The target is a HEAT repeat domain-containing protein from Nostocales.

Target sequence: MLSRTIEKYLKLFKYSPNYRETDRIADEMKQEFKASPPSVSEVIQELEKYASNPDYPGAYFIMMAAWSNLSKDYTPILCQILNDESHNGLHESVIELLDVLRDERAIPALSKALTYRWSYDEWFNVPRKSLLALAEIGTPEAKMVIESAAQSPEELISEDANLILDNW

Starting minibinder sequence: PMSEAVREAIERQFPDFTEDDIDDLDDLDEEELREELADRGFSLDRQRIGGSGKEIVHLSPSPGKEFQS

Structure prediction before any mutation:
């Protein structure tokens, strides 16, 4: 059951002595999900719990479960989380998943994410990964959003947008 | 050796690194570099753009960095 697996790995991460050990434990969790993938509905239910309660623990582990069983059915709840500025700590991870789902329904949320300037995000990973996700969707609407980002005063954002557009 | 995009990302993330520090990282293969960055709490994300070998690079907080305390 997904919630029990999340509790297990929360404990393992809590007592991990360094970041290399946490990466090794994350690989172990990835293998556990690969061997026994949670269903799409289980993943959606856990994402909905996180979306309704910002103190719900283990959001990162829900994302790892989603990676083990990719589905475009996640797009609506992922967009809800991405639109919710109070859940900004998960935004980079959500965008990475939307990138591989390539669902055009995510374009409005990804467009909003280009405007985010979270204080912990010193080098603009959130907006820059949003550009990459838009590029993977690849529709004319996505291209228009990237064209606006090419005018950004933030050089890291505008340089990435122009590189993407130059290689459209 | 590191691509220019990777070097720039590392230099931005770790402004206290000396040229000797960067040269030491440049001697590492990609697996070794990823391990060194993981020990510092970051994962290396590389996305090749087009066929020209140009890339967009991010250093992202590793899983569980928030749980290290």
């Amino acid at each position: 059951m997904l919630s029990r697996t999340i509790e297990k790995y929360l404990k393992l991460f809590k007592y991990s002595p360094n970041y290399r050990e946490t990466d090794r434990i994350a690989d172990e969790m990835k293998q556990e999900f690969k061997a026994s993938p949670p269903s799409v509905s289980e993943v959606i239910q856990e994402l909905e719990k996180y979306a309704s309660n910002p103190d719900y623990p283990g959001a990162y582990f829900i994302m790892m479960a989603a990676w083990s069983n990719l589905s475009k059915d996640y797009t609506p709840i992922l967009c809800q989380i991405l639109n919710d500025e109070s859940h900004n700590g998960l935004h980079e991870s959500v965008i990475e998943l939307l990138d591989v789902l390539r669902d055009e329904r995510a374009i409005p949320a990804l467009s909003k994410a280009l405007t985010y300037r979270w204080s912990y995000d010193e080098w603009f990973n959130v907006p820059r990964k949003s550009l990459l996700a838009l590029a993977e969707i690849g529709t004319p609407e996505a291209k228009m959003v990237i064209e606006s980002a090419a005018q950004s005063p933030e050089e890291l954002i505008s340089e990435d947008a122009n590189l993407i557009l130059d290689n459209w | 050796p590191m691509s220019e995009a990777v070097r720039e990302a590392i230099e931005r993330q770790f402004p206290d690194f000396t040229e000797d520090d960067i040269d030491d990282l440049d001697d590492l293969d990609e697996e070794e570099l990823r391990e060194e960055l993981a020990d510092r709490g970051f994962s290396l994300d590389r996305q090749r753009i087009g066929g020209s070998g140009k890339e967009i690079v991010h250093l992202s907080p590793s899983p569980g960095k928030e749980f290290q305390s």

All structures and changes in binding described here are computed predictions rather than measurements.

Binder Lys65, in helix 4, rests against target Tyr19. What does K65L do?

It is expected to reduce affinity sharply, so the starting design remains the current lead. The variant cannot be placed reliably on the target. This position may prefer a long side chain with a polar tip to a branched hydrocarbon.

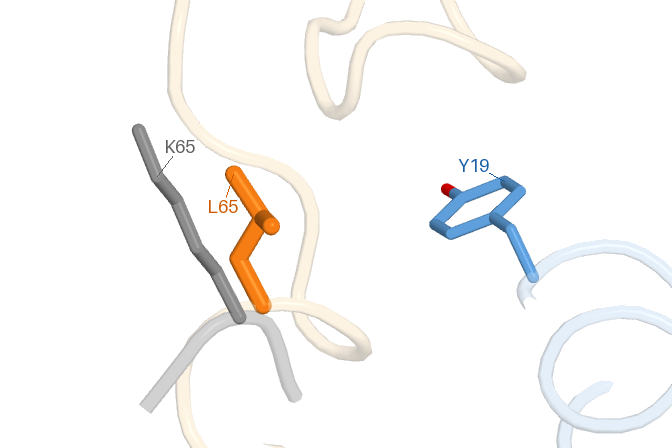
K65L beside target Tyr19, with the old side chain gray, the new one orange and the target's residues blue. In every panel, a dashed line is a polar contact in that particular model; only those that persist from model to model count as bonds in the text.

In binder strand 2, His58 lies against target Asn125, Arg128 and Lys129, while Pro63 in binder helix 4 touches target Tyr60. How does H58D/P63K fare?

Computed binding goes down steeply, and no dependable bound arrangement emerges. Aspartate might seem suited to basic neighbors, but it offers less packing surface, and lysine brings a charge toward an aromatic ring. Either substitution could be responsible.

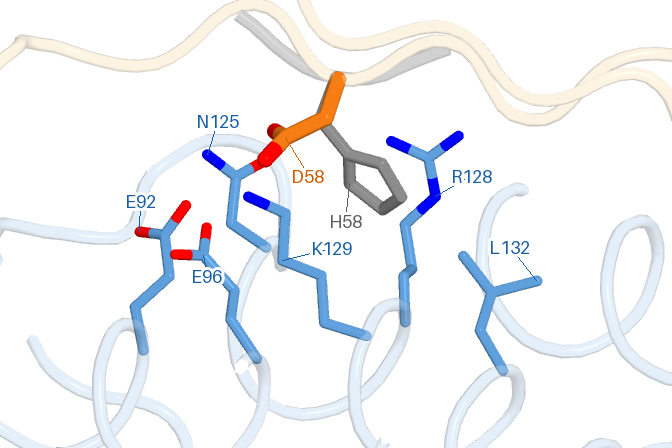
H58D overlaid on the earlier design's pose, near target Asn125, Arg128, Lys129 and Leu132.

What follows from D39Y, given that Asp39 in binder helix 3 forms a salt bridge with target Arg20?

Predicted affinity is about the same, and the starting design stays. Tyr39 finds no lasting partner on the target, which suggests that the salt bridge contributes little.

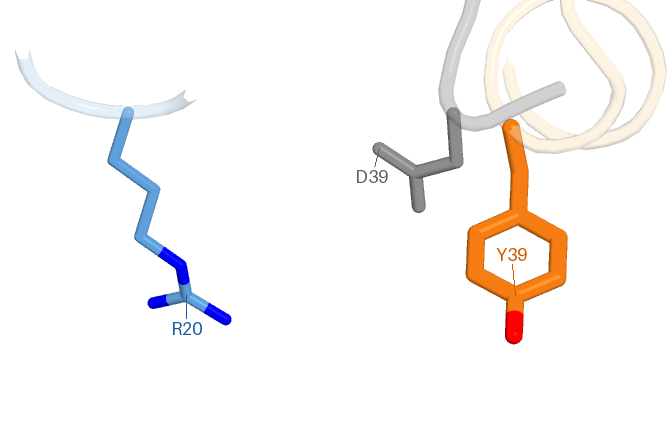
D39Y and target Arg20.

Binder Phe42, in strand 1, has no stable target contact, while His58 meets target Asn125, Arg128 and Lys129. What is the effect of F42Y/H58F?

There is a predicted gain, and this variant becomes the current lead. Phe58 keeps the histidine's partners and also reaches target Leu132, which binder Ile56 lets go. Binder Phe67 picks up target Lys14. The larger, nonpolar ring probably fits well against leucine and the hydrocarbon stems of arginine and lysine. Tyr42 still has no stable contact, though the effects of the two substitutions cannot be separated.

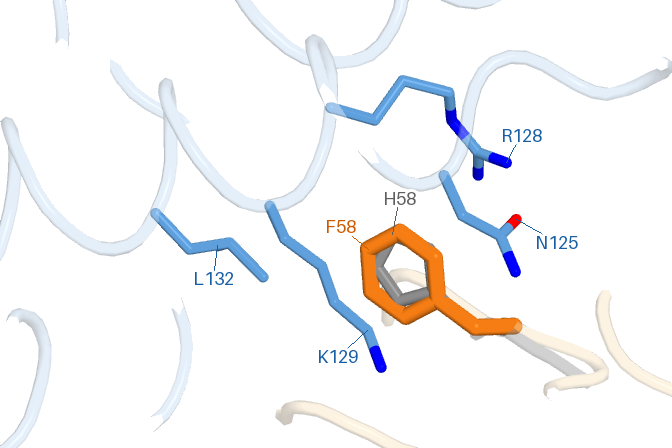
H58F among target Asn125, Arg128, Lys129 and Leu132.

Binder Pro63 touches target Tyr60 from helix 4. What happens with P63I?

Computed binding goes up, and the current lead now carries F42Y/H58F/P63I. Ile63 nestles among target Phe13, Tyr60, Phe61 and Met64. Binder Glu66 gains a hydrogen bond to target Tyr60, while binder Gln68 loses its bond to the backbone of target Ser16. Isoleucine likely fills a hydrophobic patch that proline only borders.

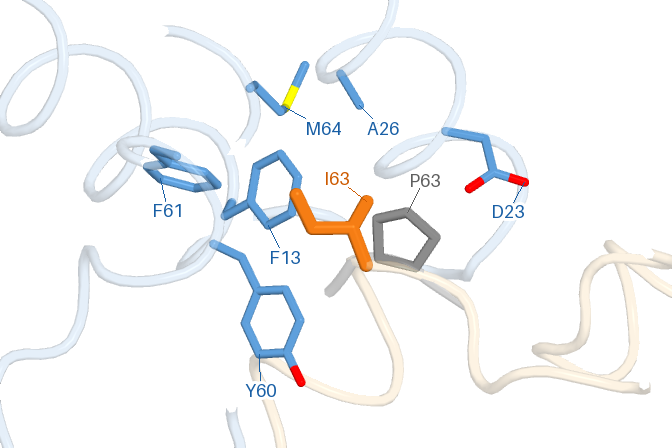
P63I with target Phe13, Tyr60, Phe61 and Met64.

From a binder loop, Ile49 leans on target Leu163, Ile164 and Asn167. How does I49K compare?

The result is a predicted loss. Lys49 forms a salt bridge with target Glu136 and keeps Leu163, but leaves Ile164 and Asn167. The bridge between binder Asp45 and target Lys129 also disappears. The new charge pair, along with new hydrogen bonds from binder Gln68, apparently cannot repay these losses.

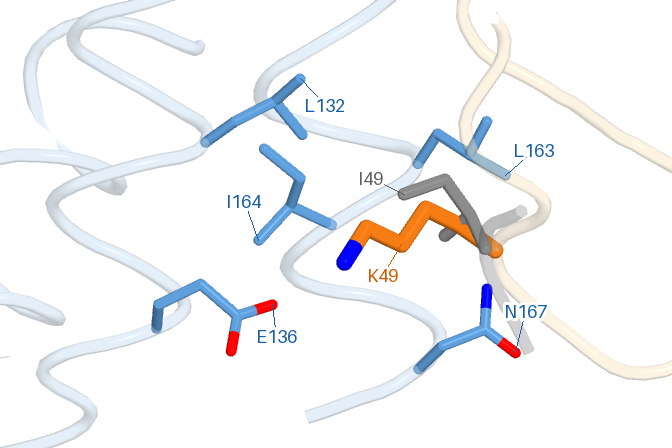
I49K with target Glu136, Leu163, Ile164 and Asn167.

In binder strand 2, Ser60 hydrogen-bonds to target Glu92 and Lys129, and the adjacent Pro61 grazes Glu92. What does S60R/P61H bring?

The pair is expected to reduce affinity greatly. Arg60 forms a salt bridge with target Glu96 but sits near the positive Lys129, and His61 has no persistent contact. The binder shifts, separating its Arg12 from target Trp123. Added bulk, charge repulsion and the loss of proline's rigidity could each contribute.

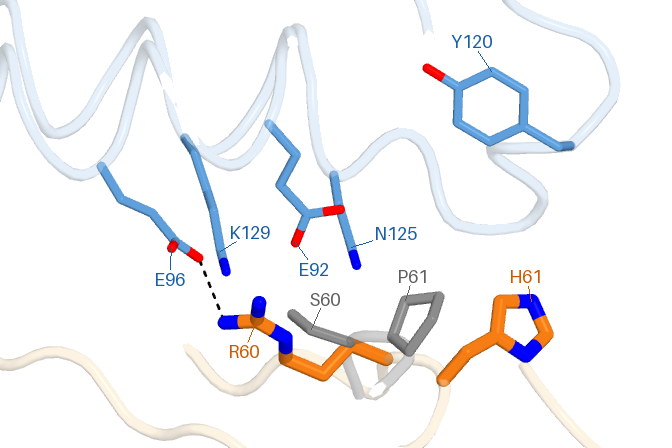
S60R/P61H near target Glu92, Glu96 and Lys129.

And S60A, which removes just the hydroxyl linking binder Ser60 to target Glu92 and Lys129?

The predicted loss is large, with no trustworthy placement of the binder. Since alanine is close to serine in size, the hydroxyl's hydrogen bonds seem to be what matters.

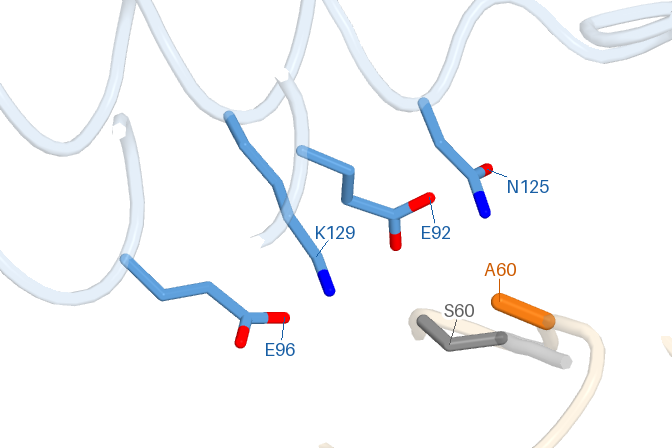
S60A overlaid on the earlier design's pose, near target Glu92 and Lys129.

Gln47 in binder strand 1 contacts target Leu132, and binder Lys65 contacts target Tyr19. Does Q47H/K65R change the picture?

Computed binding holds about level, and the variant is not carried forward. His47 still touches Leu132, while Arg65 lies against Tyr19 and adds a hydrogen bond to it. Unlike leucine, arginine retains lysine's reach and charge, which may be why it is tolerated in this pair.

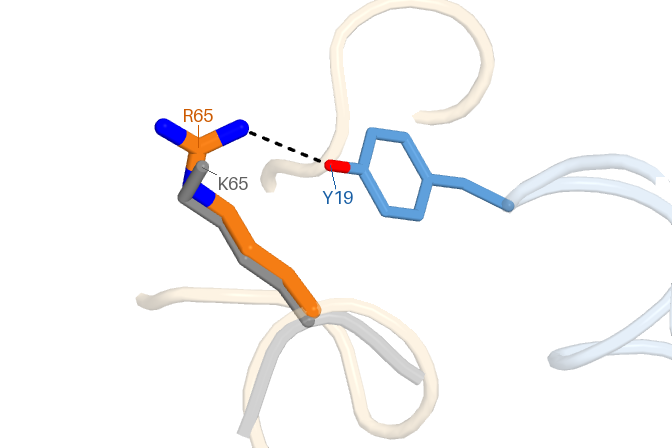
K65R beside target Tyr19.

S60G removes the whole binder side chain that bonds to target Glu92 and Lys129. What is the outcome?

Predicted affinity falls a long way. Gly60 only brushes target Trp123 and Asn125, and the binder moves, taking its Ile63 off target Phe13. Together with the alanine and arginine variants, this suggests that a small hydrogen-bonding side chain holds the strand in place.

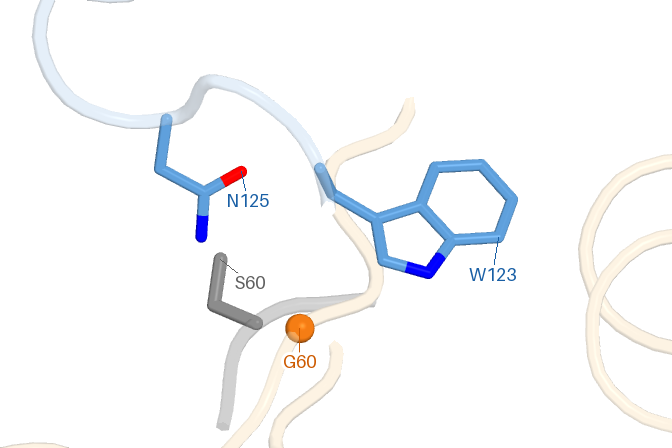
S60G near target Trp123 and Asn125, with the old binder overlaid on the new pose.

Ser62, in a binder loop, makes only glancing contact with target Tyr19 and Asp23. What comes of S62T?

No appreciable change in affinity is predicted, and the current lead stands. Thr62 and the backbone of binder Gly64 hydrogen-bond to target Asp23, while binder Glu66 loses its bond to target Tyr60. These changes may cancel, and new hydrogen bonds often add little when they replace bonds to water.

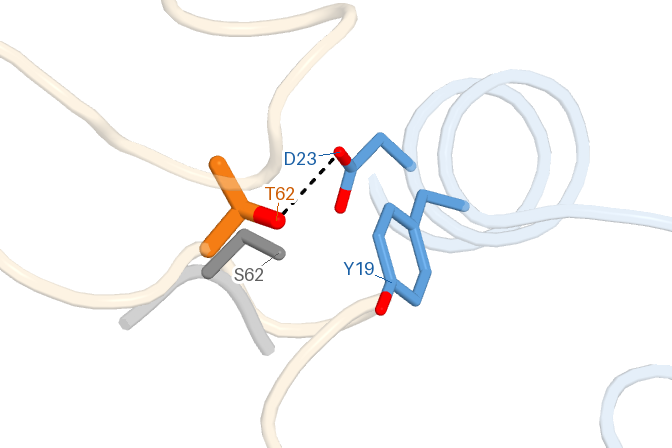
S62T with target Tyr19 and Asp23.

What does P61H do alone, replacing the strand 2 proline that skims target Glu92?

Computed binding drops markedly. His61 hydrogen-bonds to target Glu122 and lies on Trp123, but the binder repositions: its Arg12, Ile49 and Ile56 leave target Trp123, Asn167 and Leu163, respectively. Proline probably matters by shaping the backbone, despite its faint contact. This substitution could also account for much of the S60R/P61H result.

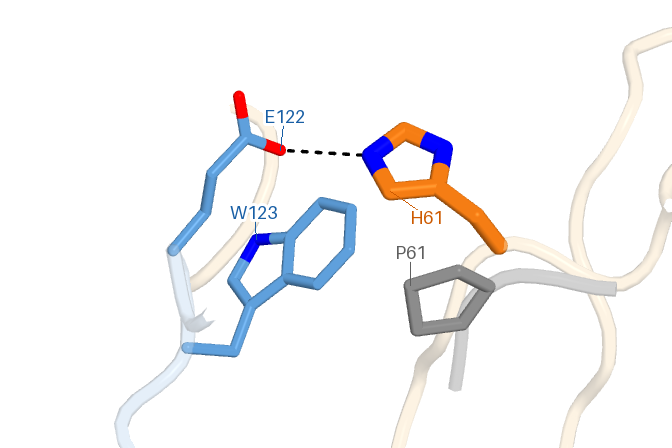
P61H near target Glu122 and Trp123, with the old binder overlaid on the new pose.

Binder Phe58 spans target Asn125, Arg128, Lys129 and Leu132. How does F58V perform?

It brings a large predicted loss. Val58 retains Asn125 and Lys129 but no longer reaches Arg128 or Leu132. Being hydrophobic is apparently not enough here, and the site seems to favor the breadth of a ring.

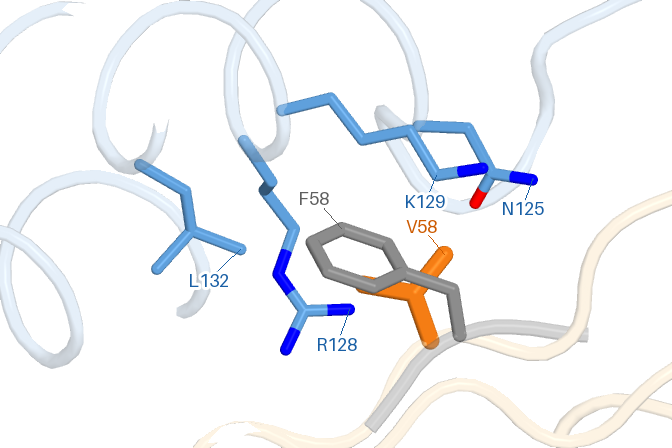
F58V among target Asn125, Arg128, Lys129 and Leu132.

Arg12, in binder helix 1, lies along target Trp123 and Leu156, close to the like charge of target Arg128. What is expected of R12L?

It is expected to reduce affinity substantially. Leu12 keeps Trp123 but misses Leu156, and binder Val57 loses its backbone hydrogen bond to Arg128. The reach of arginine appears to be worth more than relief from charge repulsion.

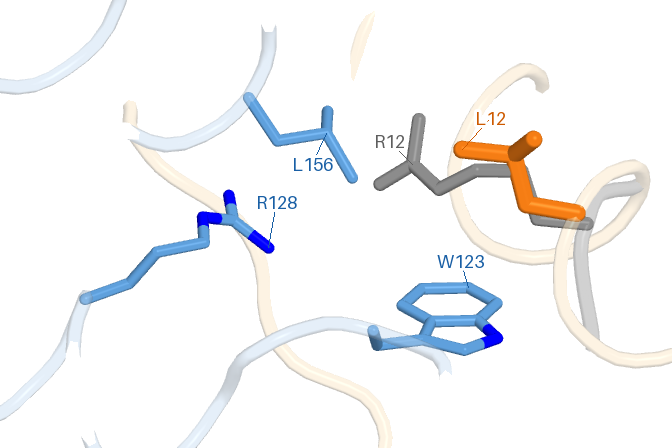
R12L with target Trp123, Arg128 and Leu156.

Binder Ile63 sits among target Phe13, Tyr60, Phe61 and Met64. Where does I63G leave the design?

Computed binding goes down heavily. Gly63 holds no steady contact, and the binder settles differently, its Arg12 leaving target Trp123 for salt bridges with target Glu159 and Asp160. Glycine probably vacates the hydrophobic patch and may also loosen helix 4.

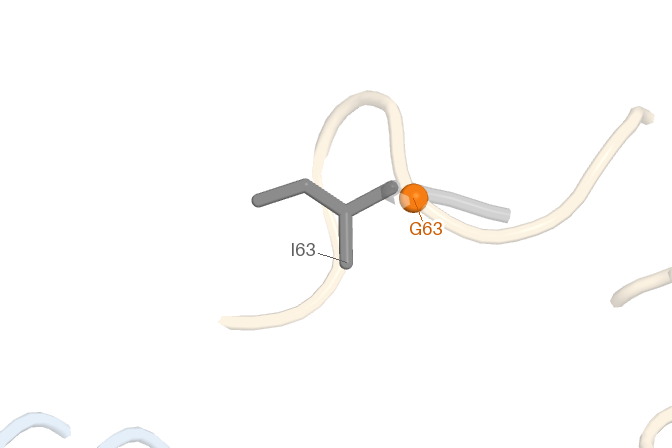
I63G with the old binder overlaid on the new pose and no target residue near enough to draw.

Glu66, in binder helix 4, both touches and hydrogen-bonds to target Tyr60. What difference does E66M make?

Predicted affinity is essentially unchanged, so the current lead is kept. Met66 rests on Tyr60 without the hydrogen bond. Elsewhere, binder Ile63 loses target Tyr60 and Met64, while binder Glu35 gains a salt bridge with target Arg20. The hydrogen bond seems dispensable, although other changes may mask its loss.

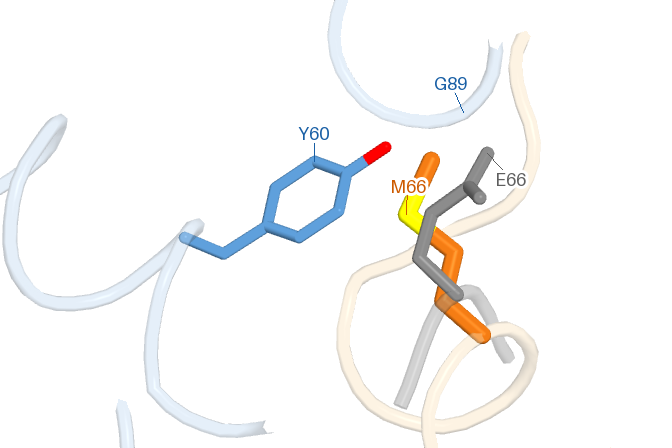
E66M with target Tyr60 and Gly89.

The best design overall is F42Y/H58F/P63I, with a large predicted gain over the start.

Its sequence: PMSEAVREAIERQFPDFTEDDIDDLDDLDEEELREELADRGYSLDRQRIGGSGKEIVFLSPSIGKEFQS

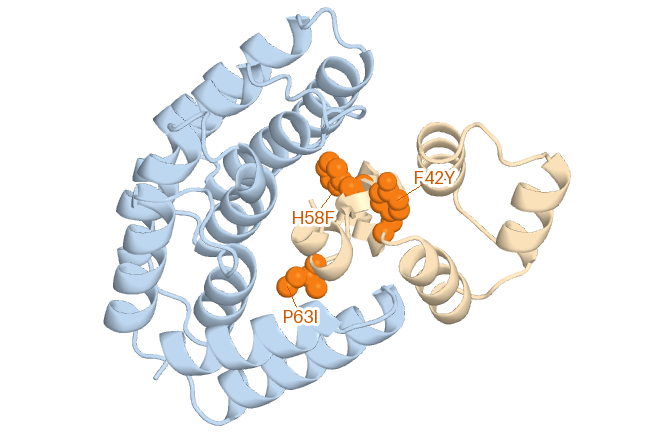
The whole final complex, with the target pale blue, the binder pale orange and the side chains changed by F42Y/H58F/P63I as orange spheres.

The predictions favor a binder that covers this target's nonpolar patches with side chains large enough to fill them. That means an aromatic ring at binder position 58 reaching target Arg128 and Leu132, a hydrophobic residue such as isoleucine at 63 against target Phe13, Tyr60, Phe61 and Met64, and isoleucine rather than lysine at 49 against target Leu163 and Ile164. They also favor keeping binder Ser60 for its hydroxyl, Pro61 probably for its backbone shape, Arg12 for its reach, and a long, positive side chain at 65.

Binder positions 39, 47, 62 and 66 tolerate the substitutions tried, with no predicted benefit. The changes to avoid are shrinking the side chains at 12, 58 or 63, placing leucine at 65, disturbing Ser60 or Pro61, and trading hydrophobic packing for a new salt bridge.